# An antibody Fv against a Vibrio DUF3024 protein

The binder covered two neighbouring surfaces of a DUF3024 domain-containing protein from Vibrio: a helix bearing charged and aromatic side chains, and a set of strands bearing hydrophobic ones flanked by charges. All structures and binding outcomes here were computed, and none was measured.

Target sequence: MSVSQMAIGRLYKSIELLCGQRNANVSVELGKCLYEPLEDGIELYQAHFLLDSQHSEYTSPVAKISYDSQSQLWQFYVPKSGDDELTWVPYQALPTTNNLENILDLLESDPSGCFWS

Starting design: VH: DVQLQESGPSLVKPSQTLSLTCSVTGDSVGIGRRSWIRKFPGNRLEYMGYVSFPGETNYNPSLKSRISITRDTSKNQYYLDLNSVTTEDTATYYCANFPGDYWGQGTLVTVSA VL: DIVLTQSPATLSVTPGNSVSLSCRASQSVNQILHWYQQKSHESPRLLIKYTDMSESGIPSRFSGSGSGTDFTLSINSVETEDFGMYFCQQAGYNSQTFGGGTKLEIK

Numbering is sequential along each chain. At the start, the light chain lay mainly along the target's helix at Tyr12, Lys13 and Glu16, while the heavy chain met its strands from Lys32 to Pro37. Each trial was compared with the current lead, initially the starting design.

## Trial 1: heavy-chain position 31

Changing heavy-chain isoleucine 31 to phenylalanine left predicted affinity about the same. In CDR-H1, isoleucine had touched target Leu34, and the ring also reached Ala47, Glu57 and Thr59. Light-chain Met53 lost contact with target Glu16, possibly offsetting that gain. The edit was not kept.

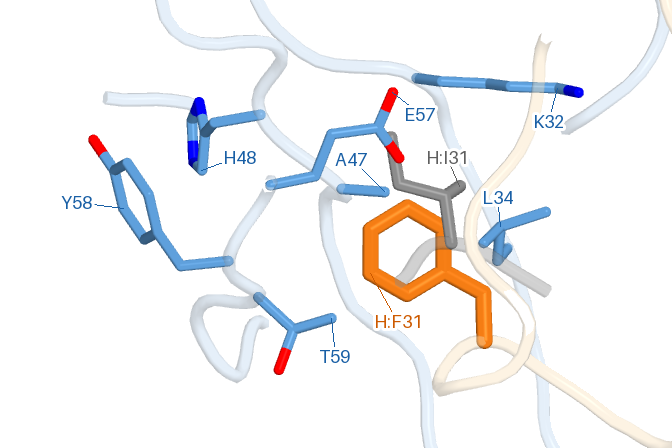
Heavy-chain isoleucine 31 to phenylalanine near target Leu34, Ala47 and Thr59, with the old side chain gray, the new one orange and target residues blue. The close-ups each come from a single predicted structure, whose polar contacts are dashed; the text goes by what most predictions agree on, which may be fewer bonds.

## Trial 2: light-chain position 92

The calculation strongly disfavored light-chain glycine 92 to tyrosine. This CDR-L3 glycine had no steady target contact, and the variant could not be placed with confidence, leaving the cause uncertain. Glycine stayed.

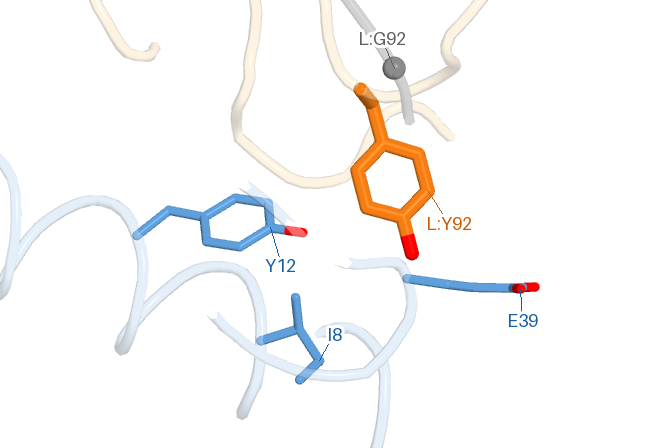
Light-chain glycine 92 to tyrosine, laid onto the earlier pose near target Ile8, Tyr12 and Glu39.

## Trial 3: light-chain position 93

Light-chain tyrosine 93 to tryptophan made little predicted difference and was dropped. Tyrosine in CDR-L3 had rested against target Pro37, Leu38 and Glu39, whereas tryptophan missed Pro37. A larger ring apparently offered no better fit.

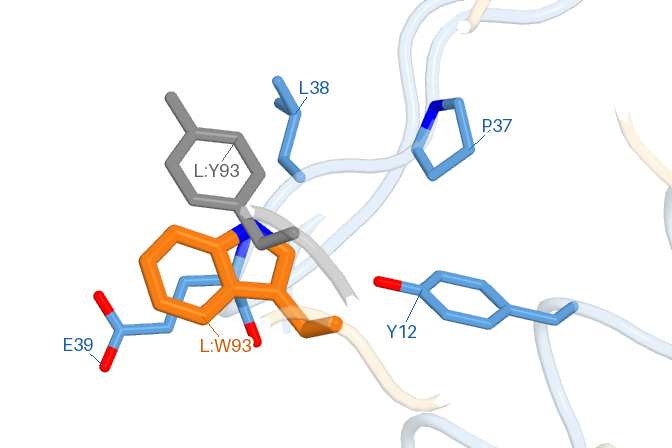
Light-chain tyrosine 93 to tryptophan beside target Pro37, Leu38 and Glu39.

## Trial 4: heavy-chain position 53

Predicted affinity increased with heavy-chain phenylalanine 53 to isoleucine, which became the current lead. The CDR-H2 ring had contacted only target Glu36. Isoleucine also met Leu34 and Tyr45 and added a backbone hydrogen bond to Glu36, suggesting that a compact hydrophobic group let the loop settle against the strands.

The pose shifted too. Heavy-chain Pro54 reached target Tyr45, heavy-chain Ser28 hydrogen-bonded to the target Ser56 backbone, and light-chain Gln31 traded its bond to target Lys13 for contact with Gly9.

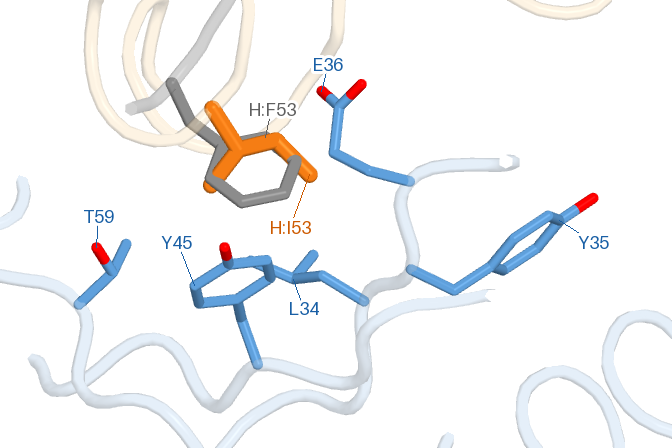
Heavy-chain phenylalanine 53 to isoleucine among target Leu34, Glu36 and Tyr45.

## Trial 5: heavy-chain position 27

Heavy-chain aspartate 27 to glutamate was neutral in the calculation and was not adopted. Both acids formed a salt bridge from CDR-H1 to target Lys32, so either length seemed adequate, although the heavy-chain Ser28 bond and a light-chain Ser67 contact with target Met1 disappeared.

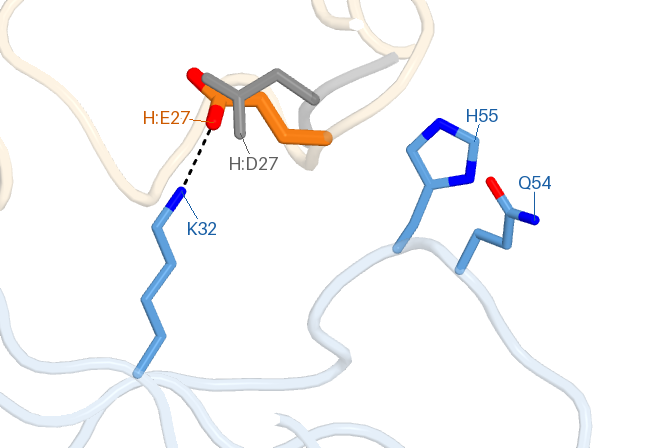
Heavy-chain aspartate 27 to glutamate beside target Lys32.

## Trial 6: light-chain position 94

With light-chain asparagine 94 to serine, predicted affinity held steady. The CDR-L3 asparagine had hydrogen-bonded to target Glu39, which serine only grazed, so that bond probably contributed little. Asparagine remained.

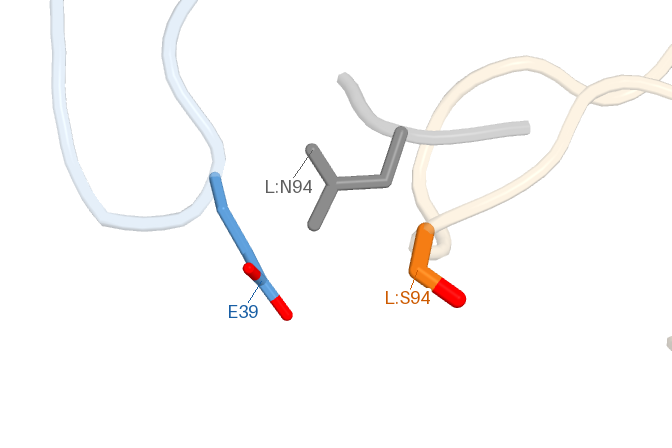
Light-chain asparagine 94 to serine near target Glu39.

## Trial 7: light-chain position 52

Light-chain aspartate 52 to lysine decreased predicted affinity and was discarded. A salt bridge from CDR-L2 to target Lys13 gave way to two nearby positive charges, which likely repelled each other. Heavy-chain Ile53 also lost contact with target Leu34.

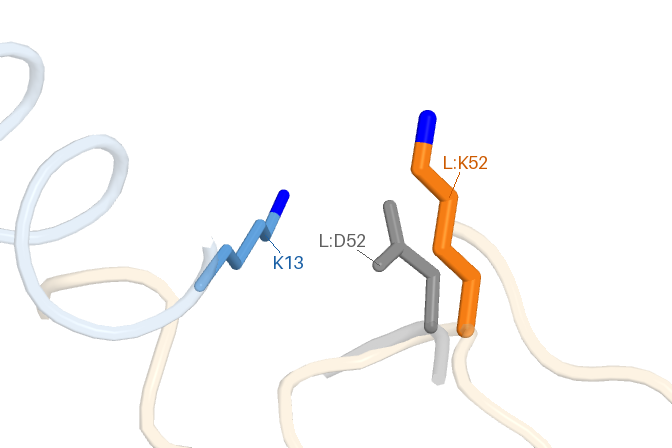
Light-chain aspartate 52 to lysine facing target Lys13.

## Trial 8: heavy-chain position 31

The calculation favored heavy-chain isoleucine 31 to phenylalanine, and the edit joined the current lead. Isoleucine had touched target Lys32, Leu34, Ala47 and Phe49. The ring gave up Lys32 but kept the others and extended over Glu57, Tyr58 and Thr59, while heavy-chain Ser28 lost its bond to target Ser56.

This edit had been neutral in trial 1. The pose that came with heavy-chain Ile53 probably let the ring cover more of this largely hydrophobic patch.

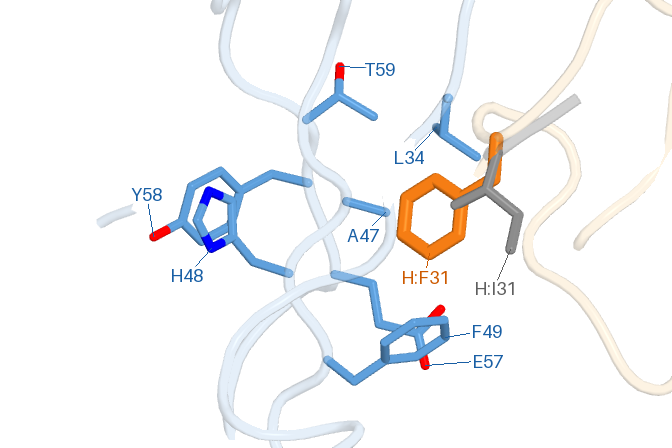
Heavy-chain isoleucine 31 to phenylalanine against target Leu34, Ala47, Phe49 and Tyr58.

## Trial 9: light-chain position 92

Light-chain glycine 92 to tyrosine left predicted affinity roughly level and was not kept. Where glycine had no lasting contact, tyrosine met target Ile8 and Glu39 and hydrogen-bonded to the Glu39 backbone. Nearby gains came with losses, including the bond from light-chain Ser28 to target Gln5. Compared with trial 2, the result suggested that tolerance of this ring depended on the rest of the binder.

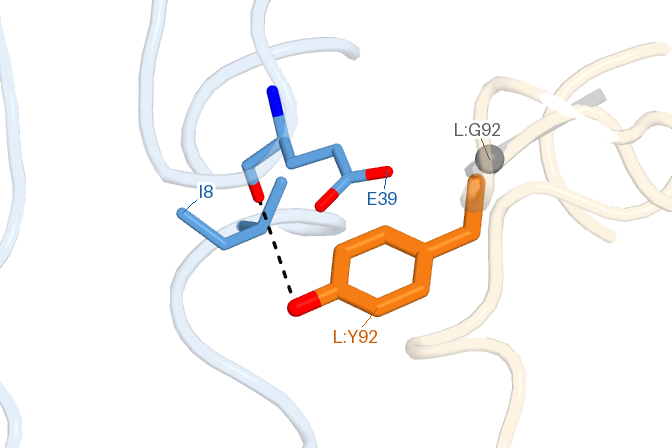
Light-chain glycine 92 to tyrosine beside target Ile8 and Glu39.

## Trial 10: light-chain position 93

Changing light-chain tyrosine 93 to proline increased predicted affinity, giving a new current lead. Tyrosine had by then touched only target Glu39, whereas proline nestled against Pro37, Leu38 and Glu39, even as heavy-chain Arg33 lost its contacts with target Pro37. Since tryptophan had brought no gain, a close fit and a stiffer loop plausibly mattered more than bulk.

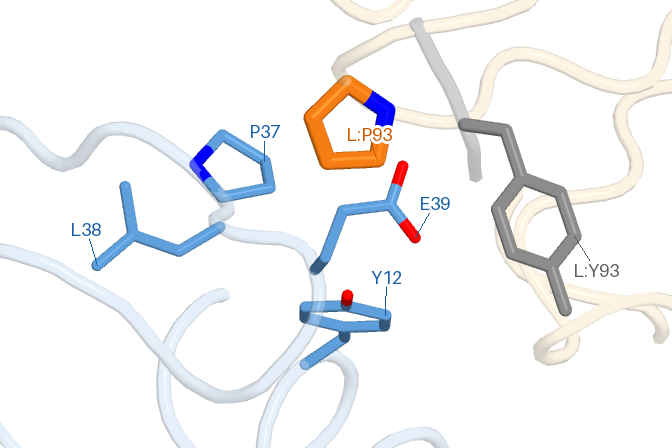
Light-chain tyrosine 93 to proline near target Pro37, Leu38 and Glu39, with the old binder laid onto the new pose.

## Trial 11: heavy-chain position 54

The calculation was indifferent to heavy-chain proline 54 to arginine. In CDR-H2, proline had contacted target Glu36 and Tyr45. Arginine kept Tyr45 and exchanged Glu36 for Leu86, without gaining a salt bridge. Proline was retained.

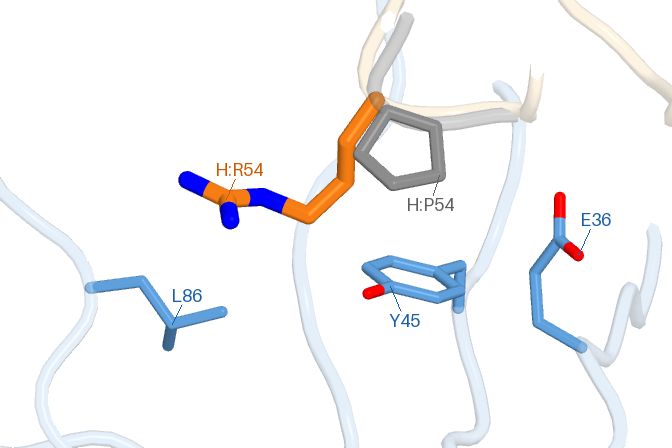
Heavy-chain proline 54 to arginine near target Glu36, Tyr45 and Leu86.

## Trial 12: heavy-chain position 99

Predicted affinity decreased with heavy-chain proline 99 to leucine, so proline stayed. It had made no steady target contact, and leucine merely brushed target Glu16. Contacts did not explain the loss, though proline may have helped shape CDR-H3.

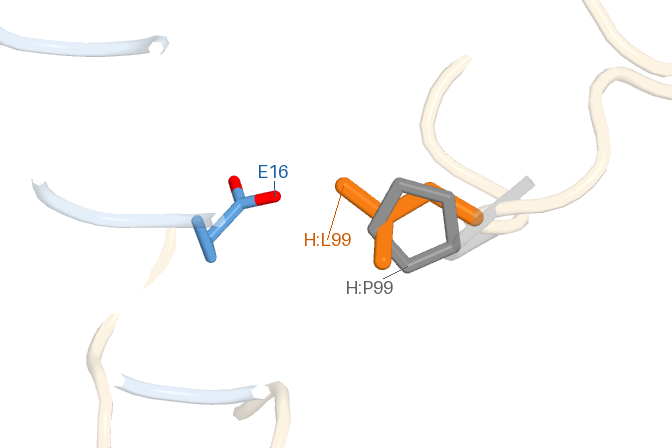
Heavy-chain proline 99 to leucine near target Glu16.

## Trial 13: heavy-chain position 52

Heavy-chain serine 52 to asparagine had no clear predicted effect and was left out. The longer CDR-H2 side chain turned a glancing contact with target Glu36 into a firmer one, but added no hydrogen bond.

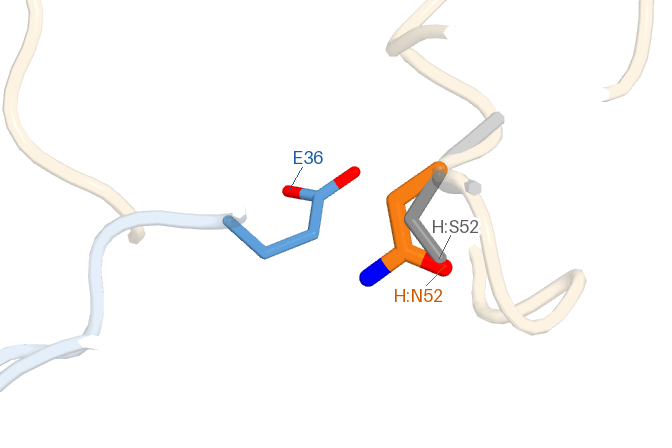
Heavy-chain serine 52 to asparagine beside target Glu36.

## Trial 14: light-chain position 32

For light-chain isoleucine 32 to methionine, predicted affinity was essentially unchanged. Both CDR-L1 side chains lay against target Tyr12 and Pro37, suggesting that either hydrophobic shape served. Isoleucine was kept.

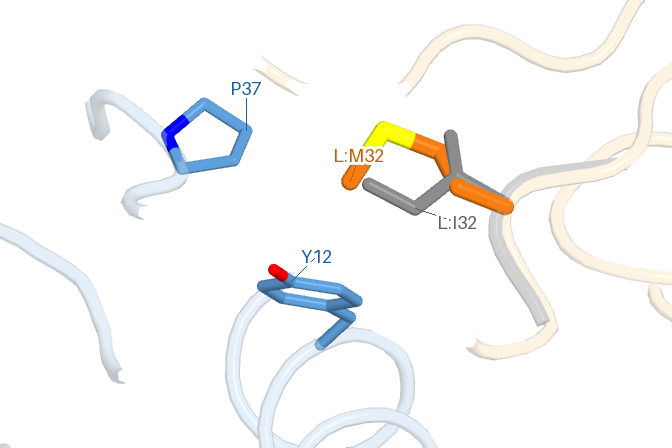
Light-chain isoleucine 32 to methionine against target Tyr12 and Pro37.

## Trial 15: light-chain position 50

Light-chain tyrosine 50 to phenylalanine was neither favored nor disfavored by the calculation, and tyrosine stayed. The CDR-L2 ring still covered target Tyr12, Lys13 and Glu16 but lost its hydrogen bond to Tyr35. The hydroxyl therefore seemed dispensable.

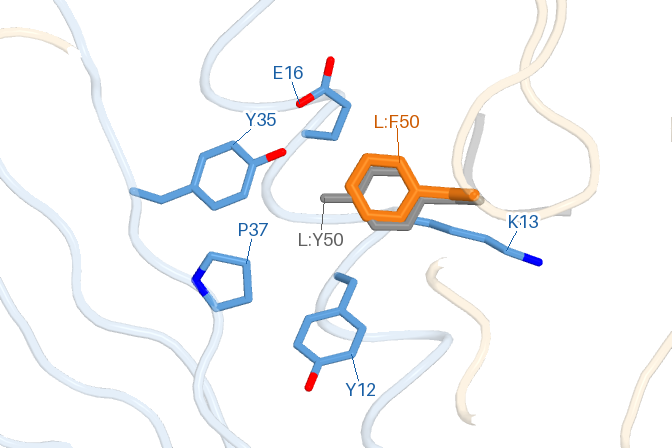
Light-chain tyrosine 50 to phenylalanine near target Tyr12, Lys13, Glu16 and Tyr35.

## Trial 16: light-chain position 94

Light-chain asparagine 94 to serine again left predicted affinity about level and was not adopted. This time both residues made backbone and side-chain hydrogen bonds with target Glu39, and serine gave up only some packing.

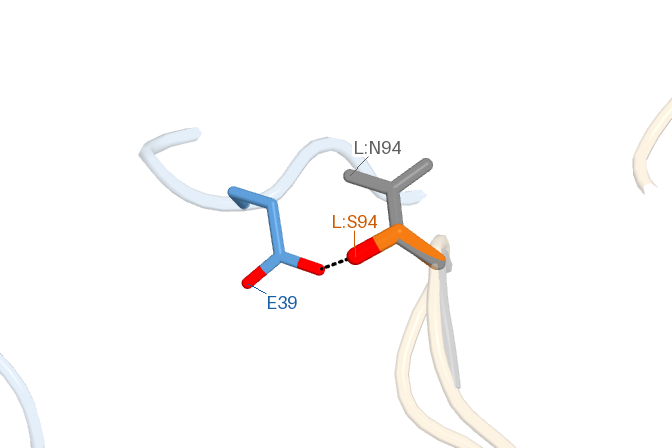
Light-chain asparagine 94 to serine beside target Glu39.

## Trial 17: heavy-chain position 53

Heavy-chain isoleucine 53 to asparagine sharply decreased predicted affinity and was rejected. Asparagine kept the contact and backbone hydrogen bond with target Glu36 but lost Leu34, Tyr45 and Thr59. The pose shifted, and despite some new contacts, heavy-chain Asp27 lost its salt bridge to target Lys32 while heavy-chain Phe31 left target Leu34 and Ala47. A polar amide apparently could not anchor the loop as isoleucine had.

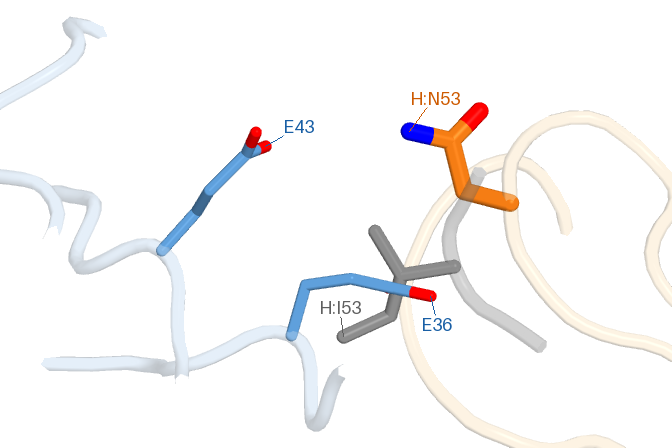
Heavy-chain isoleucine 53 to asparagine near target Glu36 and Glu43, with the old binder laid onto the new pose.

## The final design

The best design came from trial 10 and carried heavy-chain Phe31, heavy-chain Ile53 and light-chain Pro93. The calculation favored it far above the start and modelled its interface with confidence.

Final design: VH: DVQLQESGPSLVKPSQTLSLTCSVTGDSVGFGRRSWIRKFPGNRLEYMGYVSIPGETNYNPSLKSRISITRDTSKNQYYLDLNSVTTEDTATYYCANFPGDYWGQGTLVTVSA VL: DIVLTQSPATLSVTPGNSVSLSCRASQSVNQILHWYQQKSHESPRLLIKYTDMSESGIPSRFSGSGSGTDFTLSINSVETEDFGMYFCQQAGPNSQTFGGGTKLEIK

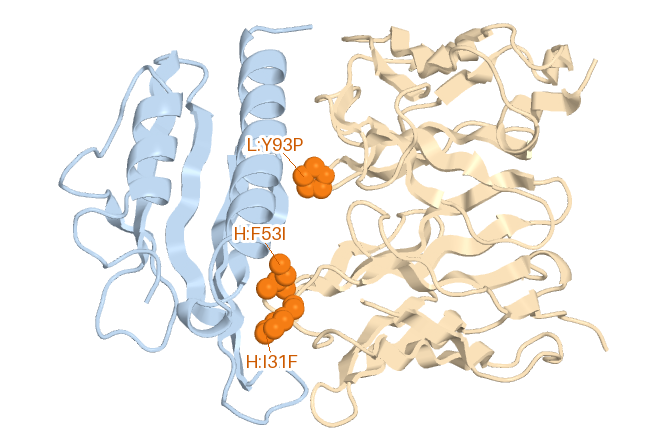
The final complex, with the target pale blue, the binder pale orange and side chains that differ from the start as orange spheres.

## What this target wants

On the target's strands, the predictions favored a compact hydrophobic side chain at heavy-chain 53, against Leu34 and Tyr45. With that in place, they favored an aromatic ring at heavy-chain 31, over target Leu34, Ala47 and Phe49. Proline was preferred at light-chain 93, against target Pro37 to Glu39.

On the helix, they favored an acid at light-chain 52 opposite target Lys13. Either ring tried served at light-chain 50, either hydrophobic residue at light-chain 32, and, back on the strands, either acid at heavy-chain 27.

The predictions argued against asparagine or the original phenylalanine at heavy-chain 53, a positive charge facing target Lys13, and leucine in place of heavy-chain Pro99. Tyrosine at light-chain 92 was neutral at best.